An arginine stood out on this stretch of the target, a positive charge lodged among aromatic rings. The target was a UBP-type domain-containing protein from Galactobacter valiniphilus, and the binder was a nanobody.

The target sequence: MSDDLSEFIDPSAVPSGTGCKECSAEGGWWFHLRRCTKCGHIGCCDSSPSQHARRHWEETGHRVLTSFEPGEEWYFDWQTGDGFDAGPRLADPQHHPLDQPAPGPASRVPANWQDLLHG

The starting nanobody: QVQLQESGGGLVQAGDSLRLSCAASGRTISNYAVGWFRQAPGKEREFVAGIGRSGSFKHYADFVKGRFTISRDNVKNTVYLQMNSLKPEDTAVYYCAANEYLEPGHWEYNYDYWGQGTQVTVSS

Everything we say about binding, structures and outcomes alike, came from computation rather than measurement. Numbering ran sequentially along each chain, without an antibody scheme.

That arginine was the target's R34, and it began in a salt bridge with E103 of the nanobody's CDR3 loop. CDR3 also covered the target's W74 and F76, while CDR2 met its strand from G81 to G83. Each mutant was built on, and compared with, the current lead, initially the starting design.

## Mutant 1

We began with S to R at position 54, in CDR2, and predicted affinity was essentially unchanged. The serine had hydrogen-bonded to the target's D82. The arginine bonded to it through the backbone and lay against T80 and D82, but formed no salt bridge. The binder's N110 also gained a hydrogen bond to the target's S47. The lead stayed as it was.

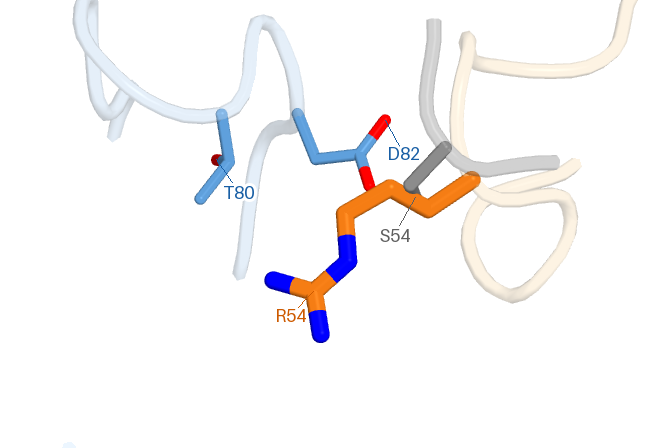
S to R at position 54 beside the target's T80 and D82, with the old side chain gray, the new one orange and target residues blue. Throughout, dashed lines are the polar contacts of just the one model drawn; the text goes by what most predictions agree on, which may be fewer bonds.

## Mutant 2

S to W at position 54, with L to P at position 102 in CDR3, was predicted to weaken binding. The serine had bonded to the target's D82, and the leucine had grazed F76 and G81. The mutant could not be placed reliably, so a bulky ring and a constrained backbone were both possible culprits.

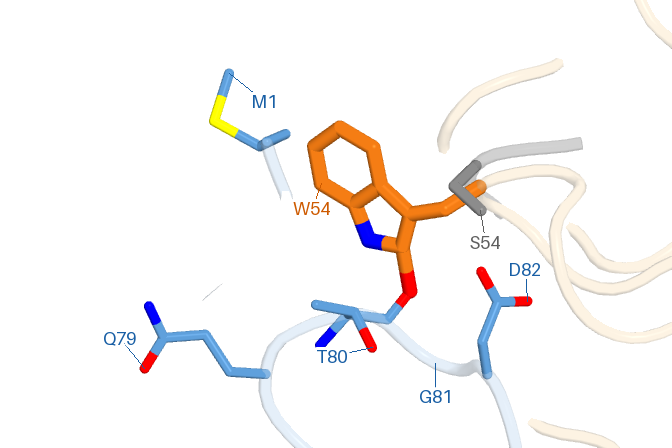
S to W at position 54, near the target's T80, G81 and D82.

## Mutant 3

Three mutations came together: R to N at position 53, L to I at position 102 and P to F at position 104. Predicted affinity was lower. The arginine had rested on the target's G81, the leucine at the interface's edge, and the proline on W74, F76 and G83. Without a trustworthy model of the new complex, we could not apportion blame.

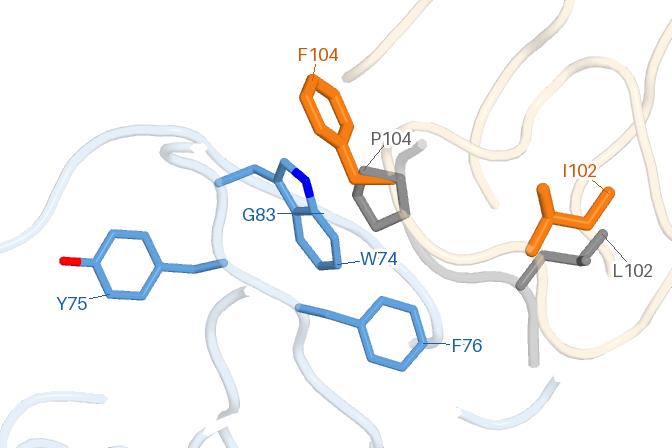
P to F at position 104 and L to I at position 102, with the target's W74, F76 and G83.

## Mutant 4

On its own, P to Q at position 104 was computed to be unfavorable. No dependable arrangement emerged. Proline's compact, nonpolar ring had sat against the target's W74 and F76, and a flexible, polar glutamine probably suited that aromatic surface less well.

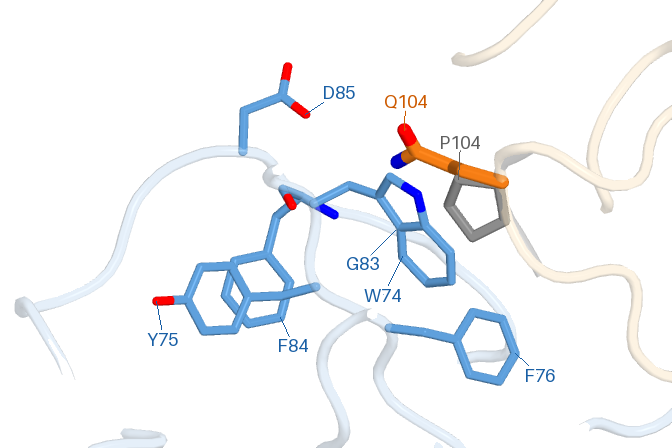
P to Q at position 104, by the target's W74, F76 and G83.

## Mutant 5

S to T at position 56, in CDR2, was predicted to be tolerated, with no real gain. The serine had only brushed the target's D82, and the threonine made no lasting contact, so little seemed to be at stake. The mutation was not kept.

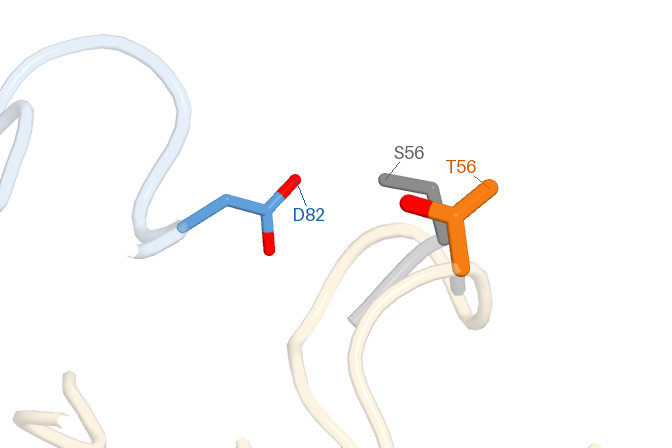
S to T at position 56, near the target's D82.

## Mutant 6

Next came S to T at position 56, E to R at position 100 and Y to N at position 101, together predicted to be damaging. The binding geometry became uncertain. The threonine had been harmless alone and the glutamate had made no regular contact, but the tyrosine had covered the target's R54, W57, F76 and W78. Losing that nonpolar cover was a plausible cause, as was the charge reversal next door.

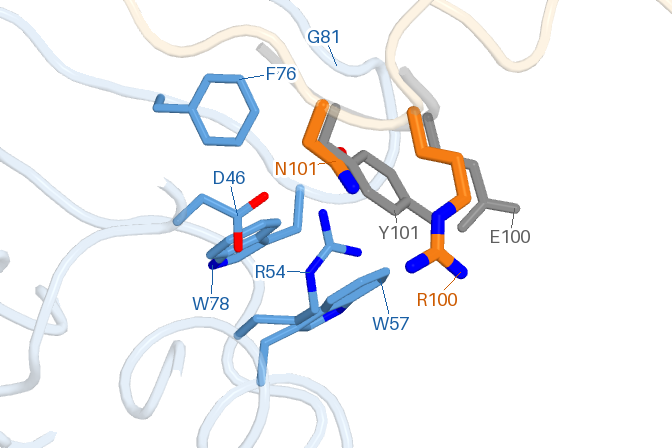
Y to N at position 101 and E to R at position 100, with the target's R54, W57, F76 and W78.

## Mutant 7

With N to W at position 110, in CDR3, predicted affinity was lower. The asparagine had hydrogen-bonded to the target's D46 and, backbone to backbone, to H118. The mutant found no convincing fit, perhaps because this polar spot could not accommodate a large ring.

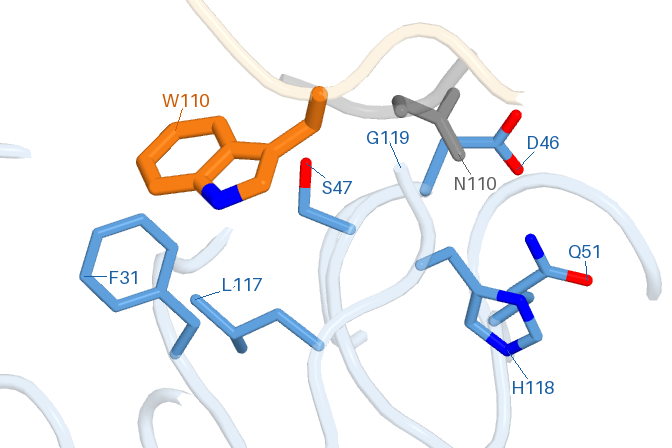
N to W at position 110, among the target's D46, S47 and H118.

## Mutant 8

F to Y at position 57, paired with N to K at position 99, was predicted to strengthen binding. The phenylalanine had lain on the target's G83; the tyrosine kept that contact, reached F84 and hydrogen-bonded to D85. At 99, where asparagine had made no consistent contact, lysine just reached the target's acidic D46. Either could have helped, and both entered the current lead.

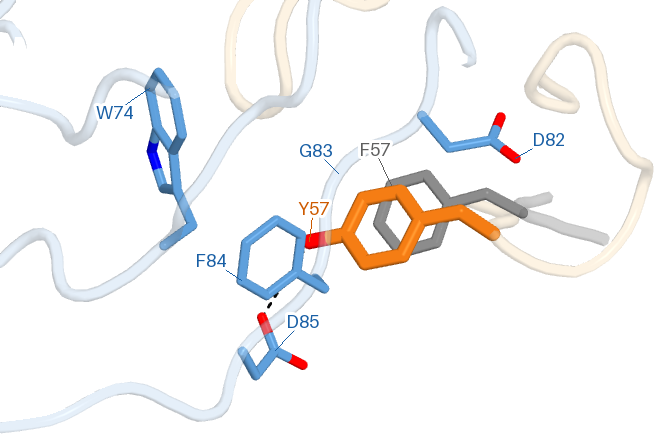
F to Y at position 57, alongside the target's G83, F84 and D85.

## Mutant 9

H to D at position 106, in CDR3, gave a much higher predicted affinity. The histidine had nestled against the target's F31, H32 and C45, hydrogen-bonding to H32, R34 and S47. Aspartate kept the bonds to H32 and S47 and formed a salt bridge with R34, while the binder's E103 gained a bond to the target's D46 backbone. A second negative charge beside the arginine likely explained the gain. This became the current lead.

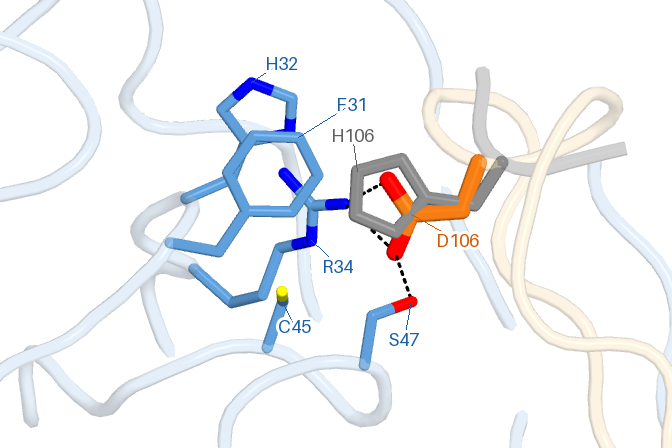
H to D at position 106, with the target's H32, R34 and S47.

## Mutant 10

Y to Q at position 57, with G to V at position 105, was computed to be strongly unfavorable. Glutamine gave up the tyrosine's contacts along the target's G83 to D85, making just a hydrogen bond to the G83 backbone. Valine pressed on E72 and W74, which glycine had only skimmed. Nearby, the binder's E103, P104 and D106 lost contacts with the target's D46, F76 and H32, respectively. The missing ring, a crowded CDR3 or both may have been responsible.

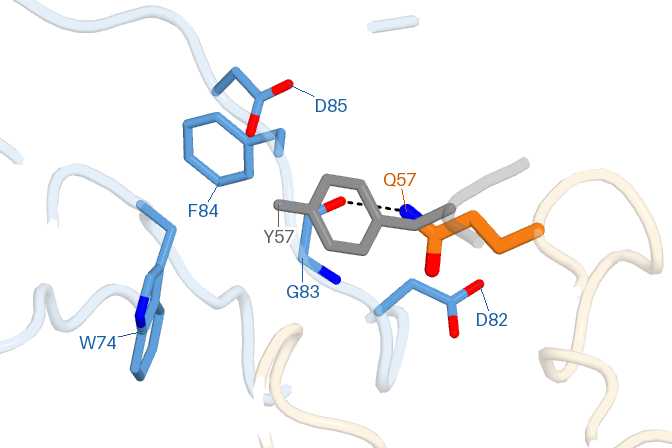
Y to Q at position 57, near the target's G83, F84 and D85.

## Mutant 11

S to T at position 54, S to R at position 56 and Y to I at position 101 were jointly predicted to be advantageous. Threonine kept serine's bonds to the target's D82 and added packing. Arginine lay on F84, and both its backbone and that of the binder's G55 now bonded to D82. Isoleucine still covered F76 and W78, though not the target's R54. The binder's Y57 traded its bond to D85 for contact with W74. Closer engagement of D82 may have mattered, but no mutation could be credited alone. All three joined the current lead.

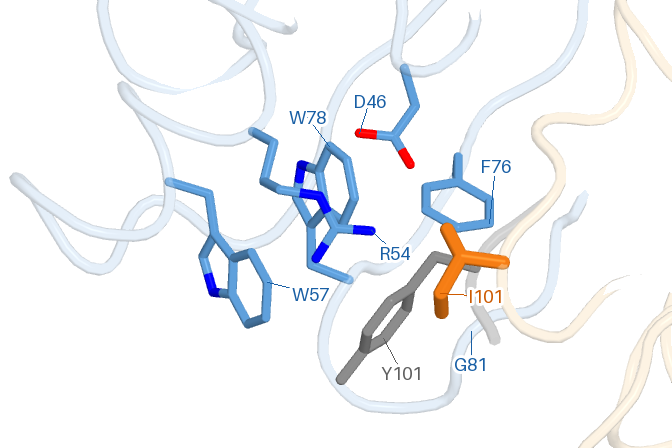
Y to I at position 101, with the target's R54, F76 and W78.

## Mutant 12

R to Y at position 53 was predicted to weaken binding sharply. Tyrosine kept arginine's contact with the target's G81 and its backbone bond to D82, and added T80. However, the binder's G55 and R56 lost their bonds to D82, and R56 left F84. The cost apparently fell on the rest of the loop.

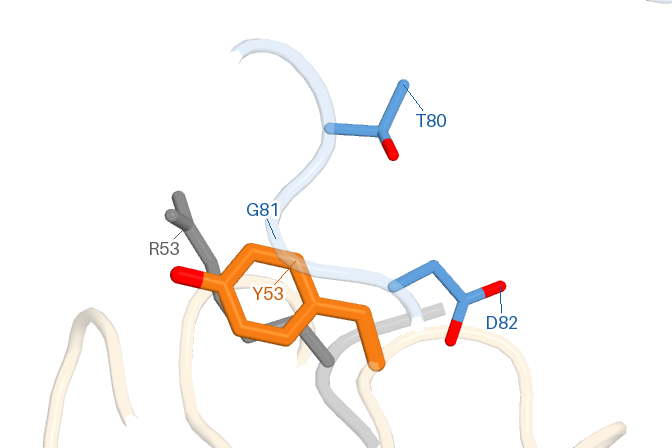
R to Y at position 53, beside the target's T80, G81 and D82.

## Mutant 13

After R to L at position 53 and R to S at position 56, predicted affinity was lower. Leucine reproduced arginine's contacts, and serine hydrogen-bonded to the target's D82 but missed F84. The binder's G55 lost its D82 bond, while Y57 swapped W74 for its old bond to D85. Removing positive charge near an acidic strand may have hurt, though the two mutations could not be separated.

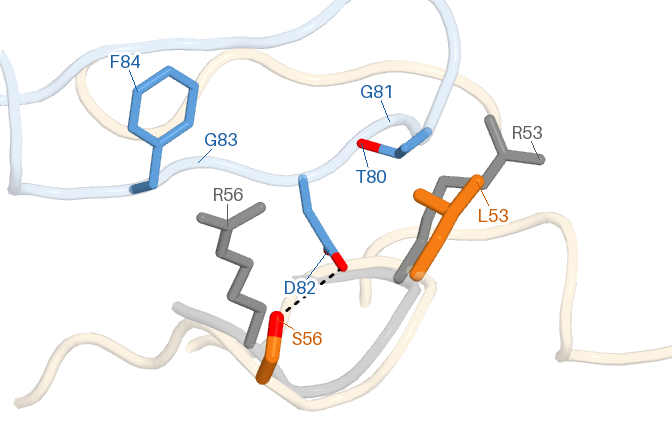
R to L at position 53 and R to S at position 56, along the target's G81 to F84.

## Mutant 14

P to T at position 104 was predicted to be severely damaging. Proline had touched the target's W74 and F76, whereas threonine held only F76. In CDR2, G55 and R56 again lost their bonds to the target's D82, and new contacts with D85 and S47 did not compensate. As with glutamine, this suggested that proline supplied both nonpolar packing and loop shape.

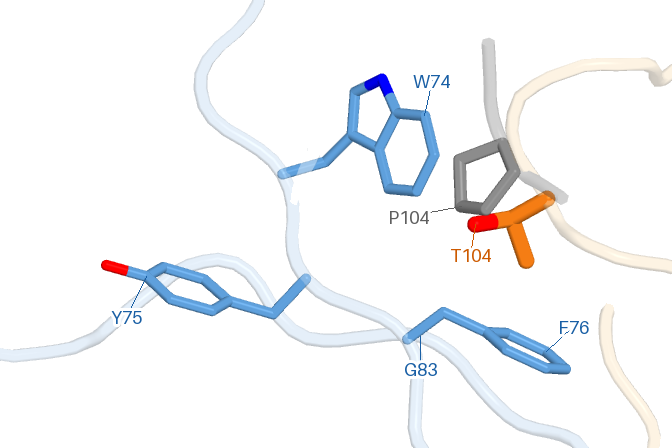
P to T at position 104, by the target's W74 and F76.

## Mutant 15

Y to W at position 111, in CDR3, was computed to be favorable. Neither ring made sustained contact with the target. The binder's N110 gained packing on the target's L117, while I101 lost W78 and P104 lost F76. These shifts did not clearly explain the result, but the mutant became the current lead.

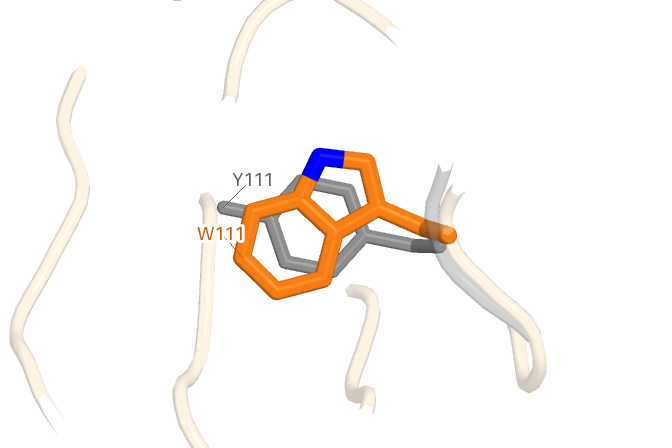
Y to W at position 111, with no target residue close enough to be drawn.

## What this target favored

Mutant 15 was the best design overall, with a confidently modelled interface and a far higher predicted affinity than the start.

Its sequence: QVQLQESGGGLVQAGDSLRLSCAASGRTISNYAVGWFRQAPGKEREFVAGIGRTGRYKHYADFVKGRFTISRDNVKNTVYLQMNSLKPEDTAVYYCAAKEILEPGDWEYNWDYWGQGTQVTVSS

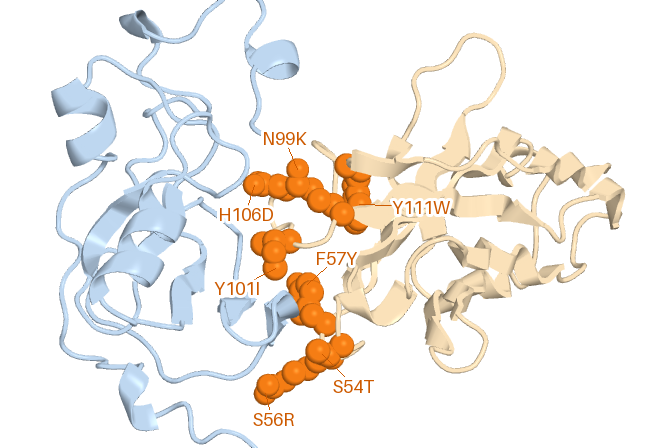
The final complex, target pale blue and binder pale orange, with side chains that differ from the start as orange spheres.

Above all, the predictions favored acidic side chains facing the target's R34: aspartate at binder position 106, alongside the never-mutated E103. They favored proline at 104 against the target's W74, and asparagine over tryptophan at 110, near its S47 and H118. Tryptophan at 111 helped, seemingly indirectly.

In CDR2, the preferred loop wrapped the target's D82 in backbone hydrogen bonds and kept arginine at 53. Threonine at 54, arginine at 56 and tyrosine at 57 completed it, although they, like lysine at 99 and isoleucine at 101, were only ever favored in combination.

The predictions argued against polar replacements for the proline at 104, large rings at 53 or 110, and changes that pulled CDR2 away from the target's D82.